# Substitutions in a nanobody designed against an archaeal translational repressor

The target was the cytotoxic translational repressor of a toxin-antitoxin stability system from unclassified Candidatus Nanohaloarchaea, possibly a single domain of it.

Target sequence: MNYSFKETAKNSLEELDVDEVKEILRLIEEMIEEGFSHPKVKMIKERNGDWVYRLKVDRENTNHRVFLDYVEGDIKILDIMHRDVAYEGKYGNG

Starting nanobody, numbered sequentially along the chain: QVQLVESGGGLVQPGRSLRLSCAASGYASIFQWMAWYRQAPGKQRELVASISRDGVRTYADSVKGRFTISRDNGKNTVYLQMNSLKPEDTAVYYCNVFLTDYWGQGTQVTVSS

Backbone model:
Amino acid sequence: MNYSFKETAKNSLEELDVDEVKEILRLIEEMIEEGFSHPKVKMIKERNGDWVYRLKVDRENTNHRVFLDYVEGDIKILDIMHRDVAYEGKYGNG
Amino acid sequence: QVQLVESGGGLVQPGRSLRLSCAASGYASIFQWMAWYRQAPGKQRELVASISRDGVRTYADSVKGRFTISRDNGKNTVYLQMNSLKPEDTAVYYCNVFLTDYWGQGTQVTVSS
């Protein structure tokens, strides 16, 4: 199973410290191995009514939300946001 | 069997530059993430930089603005350009297939006047 980053997610990663990125990638790899039943993965509804997967990354120094789609066997990482701002916009349907 | 071979280390004065290379062999596919780590004497190995197959680059705060990671997927090779070197950059630098046990043997970088 391959994954790729939408430009917004790529830009977010490039602003993070490499240790934060390491923890985020560790959880992405766990999700890939365990599937979407992984306990940190949930489907959430966007403000526009569309559904998206959200992977929760919570470690001592890394607290982020990864938003992604799964299409035809491939994962597309849409956004990576700090938990404090992750639900203020398009993903904030409560 | 995956083999990683680092090169480009050496002894340089503070403020100078070095470019490390890591050639990967023994695997048919291009790895998704590659990383450089370093280990100074008496310290734990630390992650310095990583790069994805599609060019996402991340860095430790201590090297941001001075080091640049890059890759040539056609040659299955990863580079670390190290500018403005400081004595605290002295370490053995290791290439790694990120999040795996595939490691190179390391290359020594010594920054000293």

Every structure described here, and every gain or loss, was computed rather than measured.

## 1. R57K+Y59D

With R57K+Y59D, the modelled interface deteriorated. These CDR2 substitutions exchanged one basic side chain for another and replaced an aromatic ring with a short acid. Neither the mutant nor the parent sequence, here the starting nanobody, could be placed reliably on the target, so contacts offered no explanation.

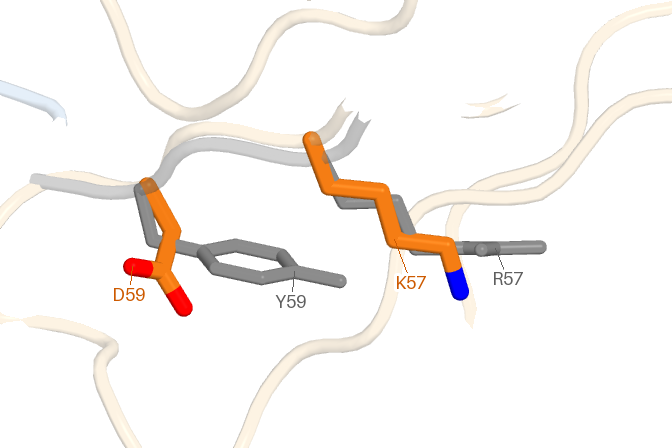
R57K+Y59D, with the old binder laid onto the new pose and no target residue near enough to draw; close-ups show old side chains in gray, new ones in orange and target residues in blue. In every panel, a dashed line is a polar contact in that particular model; some don't hold up in repeat predictions, and the text doesn't count them.

## 2. S50R

S50R made the modelled interface worse. A small hydroxyl side chain in CDR2 became long and positively charged, but the binding mode remained uncertain, and the cost could not be traced to either size or charge.

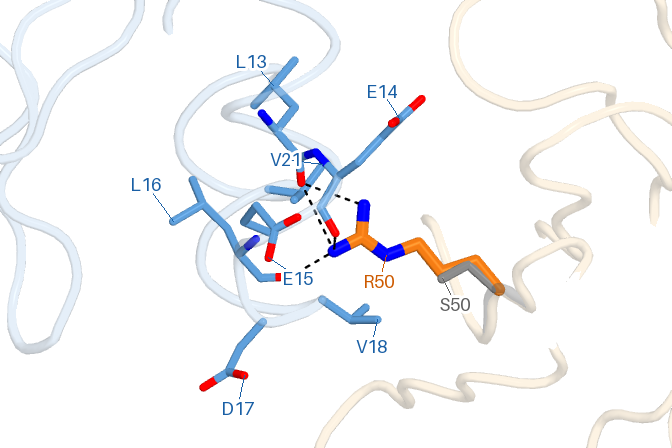
S50R near target residues Leu13 to Val18 and Val21, with the old binder laid onto the new pose.

## 3. V56F+R57P+L99I

Combining V56F+R57P+L99I led to a poorer modelled interface. CDR2 gained an aromatic ring and a backbone-restricting proline, while a CDR3 leucine became its beta-branched isomer. No dependable pose emerged, and the three effects could not be separated.

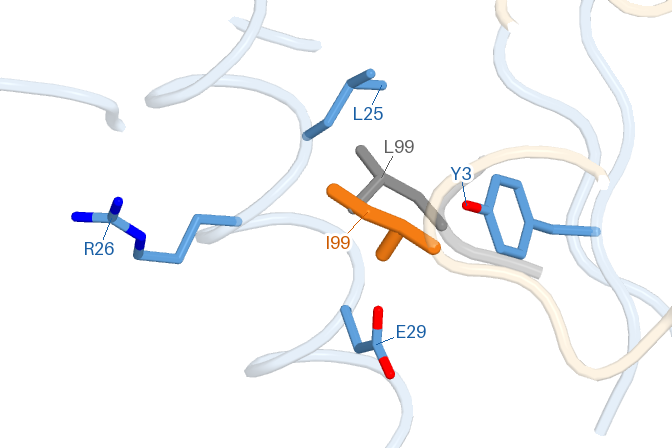
L99I near target Tyr3, Leu25, Arg26 and Glu29, with the old binder laid onto the new pose.

## 4. D54F

The substitution D54F caused the modelled interface to deteriorate. It traded a negative charge in CDR2 for a large hydrophobic ring. Such a ring generally needs a nonpolar surface to cover, and no convincing partner was identified.

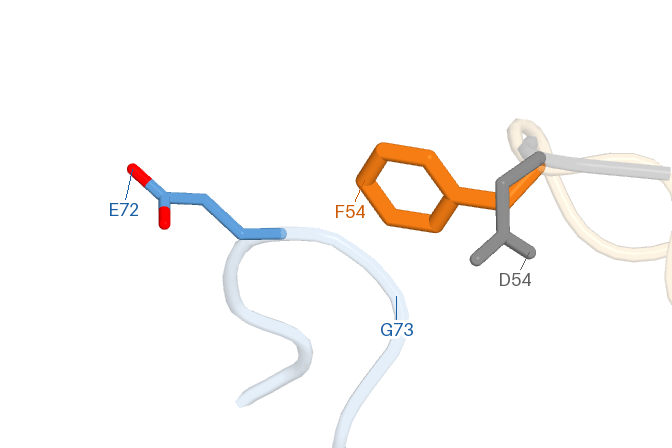
D54F near target Glu72 and Gly73, with the old binder laid onto the new pose.

## 5. S50G+D54G+L99D

For S50G+D54G+L99D, the modelled interface was worse than that of the parent sequence. Two glycines could have loosened CDR2, and the aspartate made CDR3 less hydrophobic. Without a settled pose, both explanations remained conjecture.

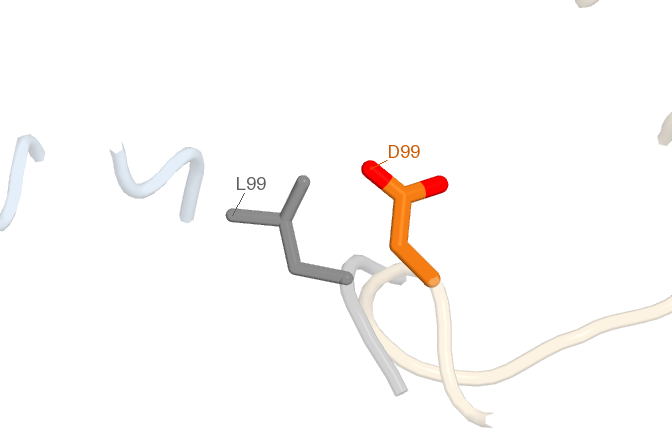
L99D, with the old binder laid onto the new pose and no target residue within drawing range.

## 6. Q32Y+S50H+T58A

Q32Y+S50H+T58A also set the modelled interface back. The mutant added rings to CDR1 and CDR2 and shortened the binder's Thr58 to alanine. Its position on the target was too uncertain to implicate any one substitution.

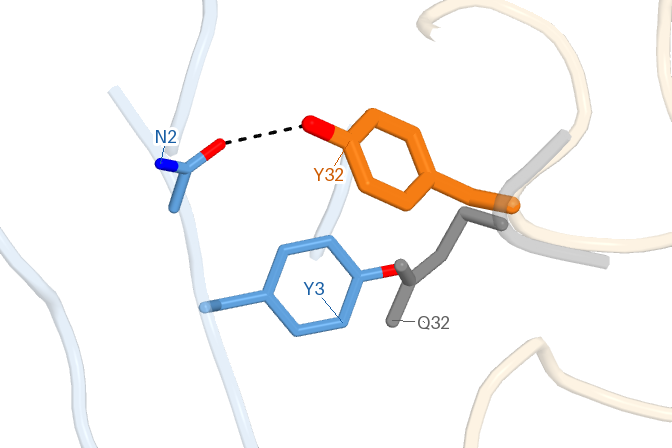
Q32Y near target Asn2 and Tyr3.

## 7. L99K

When L99K was introduced, the modelled interface deteriorated. This CDR3 position had now carried both a negative and a positive charge in unfavorable mutants, although only lysine had been tested alone. There were still no trustworthy contacts to interpret.

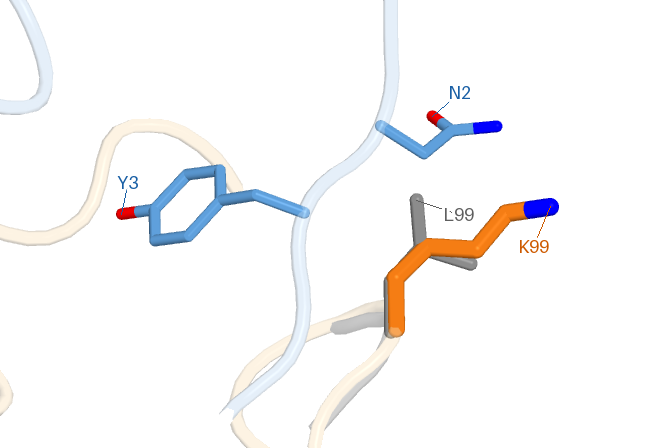
L99K near target Asn2 and Tyr3, with the old binder laid onto the new pose.

## 8. R57Y

R57Y gave a poorer modelled interface. Tyrosine removed a positive charge from CDR2 and supplied an aromatic ring, without establishing a binding mode. Unlike the earlier mutants at this position, this one tied the loss to replacing the binder's Arg57 alone.

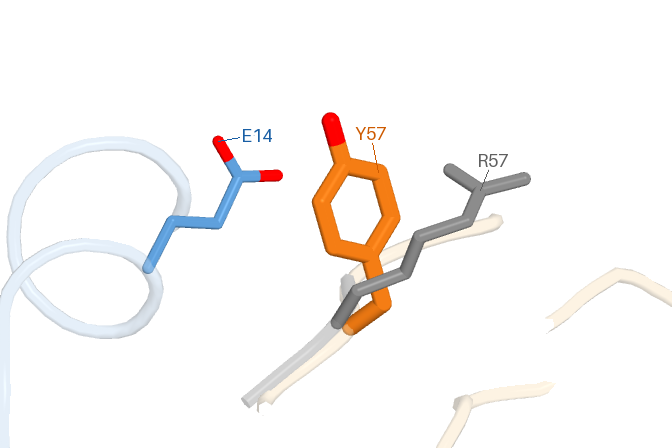
R57Y near target Glu14.

## 9. G55Q+F98P

The pair G55Q+F98P worsened the modelled interface. Removing a glycine from CDR2 and placing proline in CDR3 could each have restricted the backbone, but the pose stayed unresolved and neither idea could be checked.

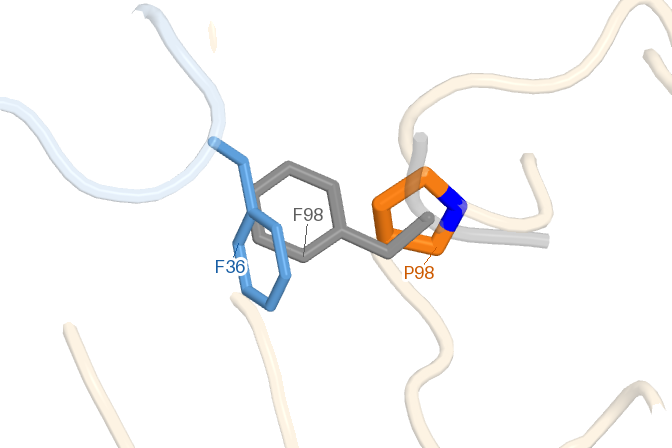
F98P near target Phe36, with the old binder laid onto the new pose.

## 10. F98D

Under F98D, the modelled interface deteriorated. A large nonpolar CDR3 side chain became a small charged one, again with no reliable placement. None of the substitutions so far was retained.

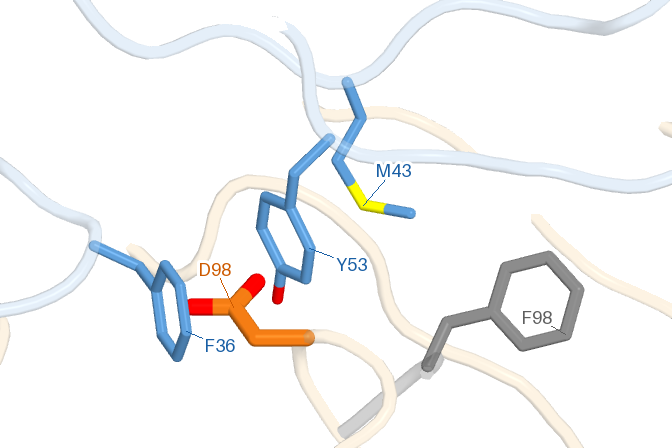
F98D near target Phe36, Met43 and Tyr53, with the old binder laid onto the new pose.

## 11. F98L

With F98L, the modelled interface improved greatly, and this mutant became the parent sequence. The nanobody now adopted a well-defined pose, in which its Leu98 lay against target Lys22, a helical residue whose long hydrocarbon stem can accommodate a nonpolar neighbor. Leucine may have fitted better than the bulkier phenylalanine while keeping the hydrophobic character that aspartate lacked.

The pose also showed what other binder residues contributed. Trp33 covered target Phe5, Leu13, Val21 and Leu25, and Leu99 rested along the helix from Lys22 to Glu29. In CDR2, Val56 and Thr58 met the target surface between Lys10 and Val21.

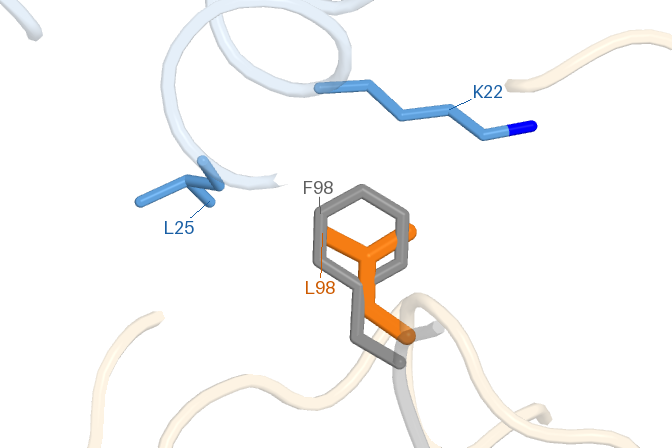
F98L beside target Lys22 and Leu25.

## 12. V56R+R57H+Y59R

V56R+R57H+Y59R caused a large deterioration in the modelled interface. In the parent sequence, the binder's Val56 nestled against target Lys10, Leu13 and Glu14, Arg57 grazed Glu14, and Tyr59 formed a main-chain hydrogen bond with the backbone of Val18. The mutant lost its defined pose. A long, charged arginine may have been ill suited to the site beside target Leu13, but the other substitutions could equally have been responsible.

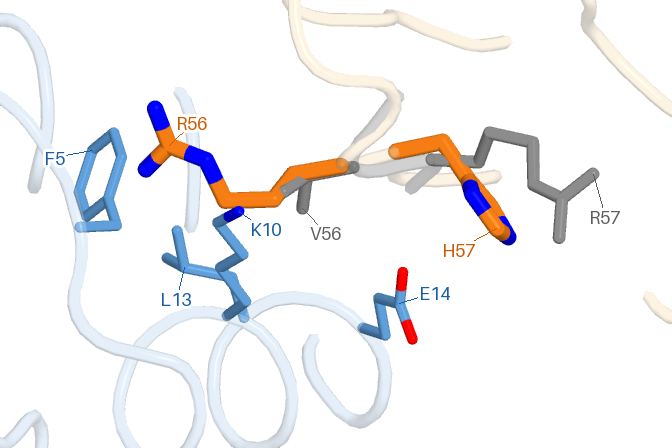
V56R+R57H near target Phe5, Lys10, Leu13 and Glu14, with the mutant laid onto the pose of the parent sequence.

## 13. W33V+R57Y

After W33V+R57Y, the modelled interface was far worse, and the nanobody could no longer be placed with confidence. The indole of Trp33 in CDR1 had spanned four hydrophobic target residues, Phe5, Leu13, Val21 and Leu25, a patch that valine was probably too small to cover. The mutant also gave up the light contact between binder Arg57 and target Glu14. Because R57Y had already been unfavorable alone, the loss could not be assigned solely to the tryptophan.

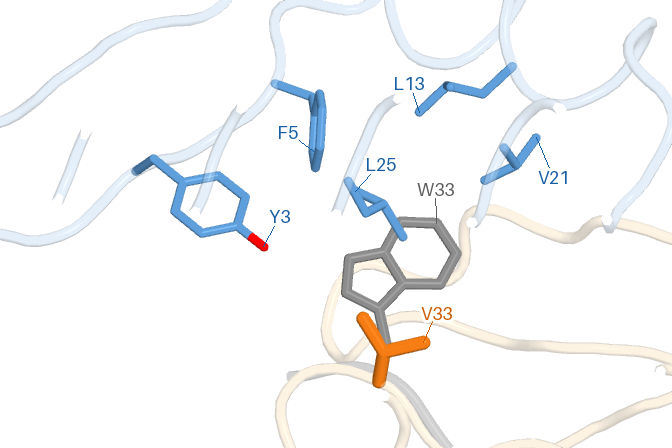
W33V near target Tyr3, Phe5, Leu13, Val21 and Leu25, with the mutant laid onto the pose of the parent sequence.

## 14. L99N

The modelled interface deteriorated sharply with L99N. The binder's Leu99 had lain against target Lys22, Leu25, Arg26 and Glu29. Asparagine instead made hydrogen bonds to Lys22, including to its backbone, while the bond between framework Tyr37 and that lysine disappeared.

The new polar contacts apparently did not compensate for the lost packing and the lost framework bond. Although this stretch of helix was rich in charged residues, their hydrocarbon stems and Leu25 seemed to offer a surface better suited to leucine.

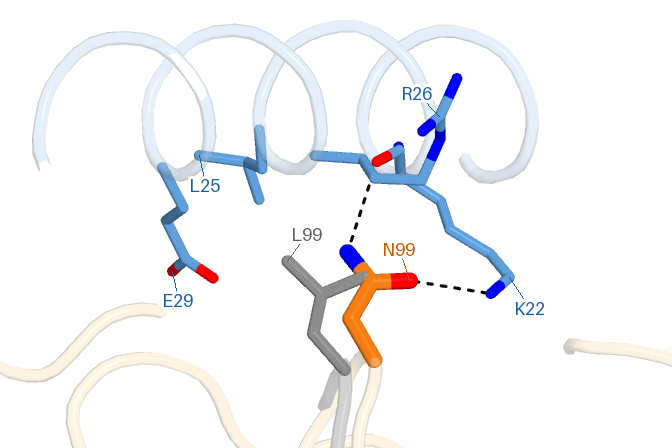
L99N beside target Lys22, Leu25, Arg26 and Glu29.

## 15. Q32T+D54E

Q32T+D54E improved the modelled interface, and both substitutions were carried into the new parent sequence. In CDR1, Gln32 had only brushed target Tyr3, and the shorter threonine made no persistent contact. In CDR2, Asp54 had formed a salt bridge with target Lys10, whereas the longer glutamate made only marginal contact with it.

These reduced contacts did not explain the gain, and neither substitution was tested alone. The result did suggest that the salt bridge was dispensable.

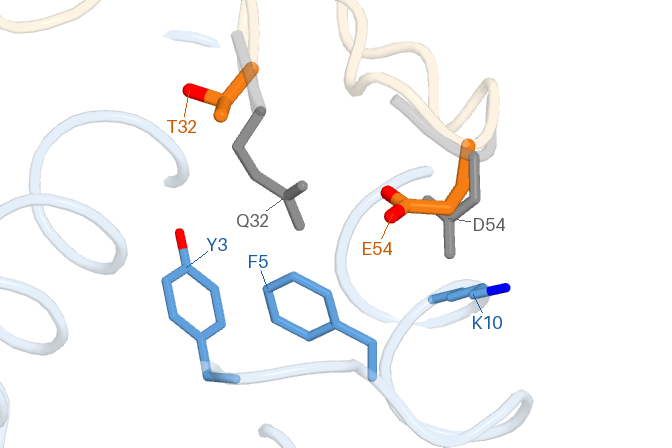
Q32T+D54E near target Tyr3, Phe5 and Lys10.

## 16. R57N+Y59E

R57N+Y59E left the modelled interface much poorer and the pose undefined. Before the change, binder Arg57 lightly touched target Glu14, and Tyr59 was hydrogen bonded to target Val18. That bond joined two backbones, so glutamate could in principle have kept it. However, the mutant removed a positive charge and added a negative one near the target's acidic Glu14, Glu15 and Asp17, which may have been unfavorable.

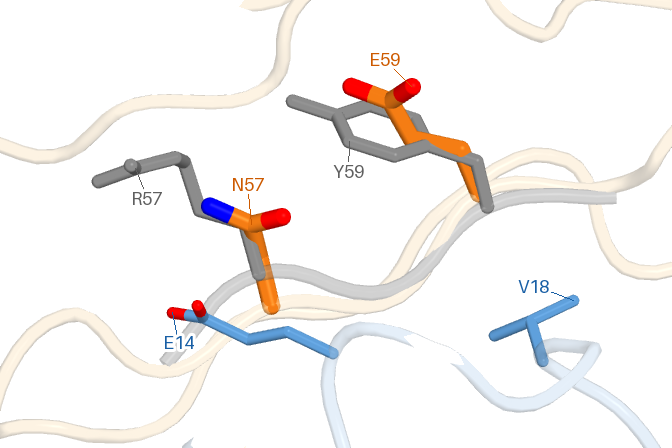
R57N+Y59E near target Glu14 and Val18, with the mutant laid onto the pose of the parent sequence.

## 17. R57F

On its own, R57F produced a severe deterioration of the modelled interface. The slight contact between binder Arg57 and target Glu14 hardly accounted for the accompanying loss of a reliable pose. Arginine may have supplied longer-range attraction or supported the shape of CDR2. Every mutant replacing it had fared worse, including the one with lysine, although that one carried a second substitution.

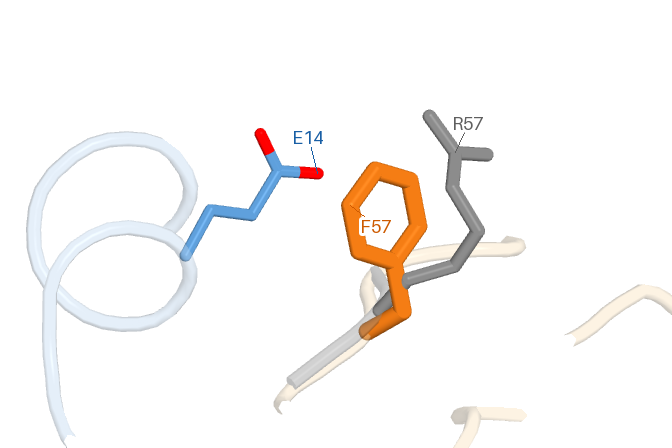
R57F near target Glu14, with the mutant laid onto the pose of the parent sequence.

## 18. A28S+V56I+T58V

With A28S+V56I+T58V, the modelled interface improved, and the mutant replaced the parent sequence. Binder Ile56 kept valine's contacts with target Lys10, Leu13 and Glu14 and also reached Phe5. Val58 preserved threonine's contacts with target Val18 and Val21 and added Leu13. Elsewhere, framework Asp61 came to rest against target Asp17, while position 28 in CDR1 made no lasting contact as either alanine or serine.

Both CDR2 substitutions kept a beta-branched shape while increasing hydrophobicity, one by adding a carbon and the other by exchanging a hydroxyl for a methyl. Fuller coverage of the patch around target Leu13 was a plausible cause of the gain, although no substitution was isolated.

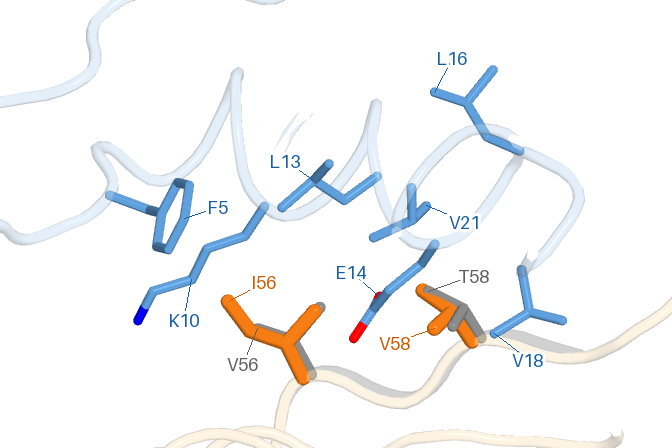
V56I+T58V beside target Phe5, Lys10, Leu13, Glu14, Leu16, Val18 and Val21.

## 19. I56L+V58I+Y59W

For I56L+V58I+Y59W, the modelled interface deteriorated greatly. Binder Ile56 and Val58 had shared the surface around target Leu13, and Tyr59 had bonded to the backbone of Val18, but the mutant had no dependable pose. All three substitutions conserved chemical class while altering branching or adding bulk. This suggested that CDR2 needed a close steric fit as well as hydrophobicity, without revealing which change was poorly tolerated.

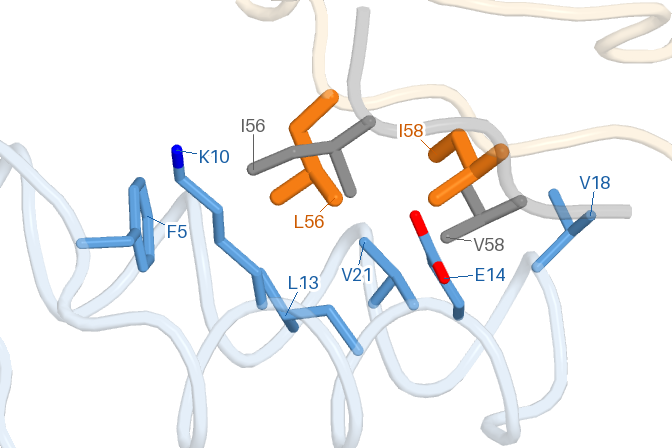
I56L+V58I near target Phe5, Lys10, Leu13, Glu14, Val18 and Val21, with the mutant laid onto the pose of the parent sequence.

## The final design and the preferences of the target

The best design was mutant 18, which carried A28S+Q32T+D54E+V56I+T58V+F98L. Its modelled interface was confidently defined and far better than that of the starting nanobody.

Final sequence: QVQLVESGGGLVQPGRSLRLSCAASGYSSIFTWMAWYRQAPGKQRELVASISREGIRVYADSVKGRFTISRDNGKNTVYLQMNSLKPEDTAVYYCNVLLTDYWGQGTQVTVSS

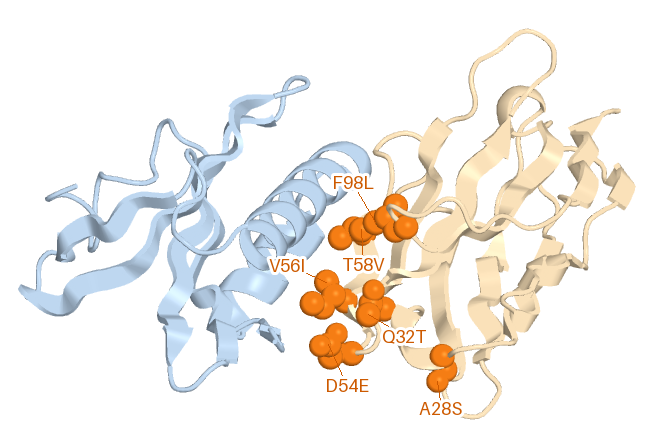
The final complex, with the target in pale blue, the binder in pale orange and side chains that differ from the start as orange spheres.

The predictions favored nonpolar coverage of target Phe5, Leu13, Val18, Val21 and Leu25. On the binder, this came largely from a broad aromatic side chain, Trp33, and two beta-branched aliphatic ones, Ile56 and Val58. Along the neighboring helical surface, the favored residues were leucines: Leu98 against target Lys22, and Leu99 against Lys22, Leu25 and Arg26. Framework Leu47 added packing with target Val18 and Lys22.

Polar contacts completed the predicted interface. Binder Tyr37 hydrogen bonded to target Lys22, and the backbone of Tyr59 paired with that of target Val18. Binder Asp61 made a backbone hydrogen bond with target Asp17, though at the price of bringing like charges together. The predictions also favored keeping binder Arg57 despite its slight contact, whereas a salt bridge to target Lys10 appeared optional.

The clearest things to avoid, on these predictions, were phenylalanine or aspartate at binder position 98, asparagine or lysine at 99, and aromatic residues at 57. Shrinking Trp33, replacing Tyr59 and further reshaping positions 56 and 58 were also disfavored, but only in combination with other substitutions.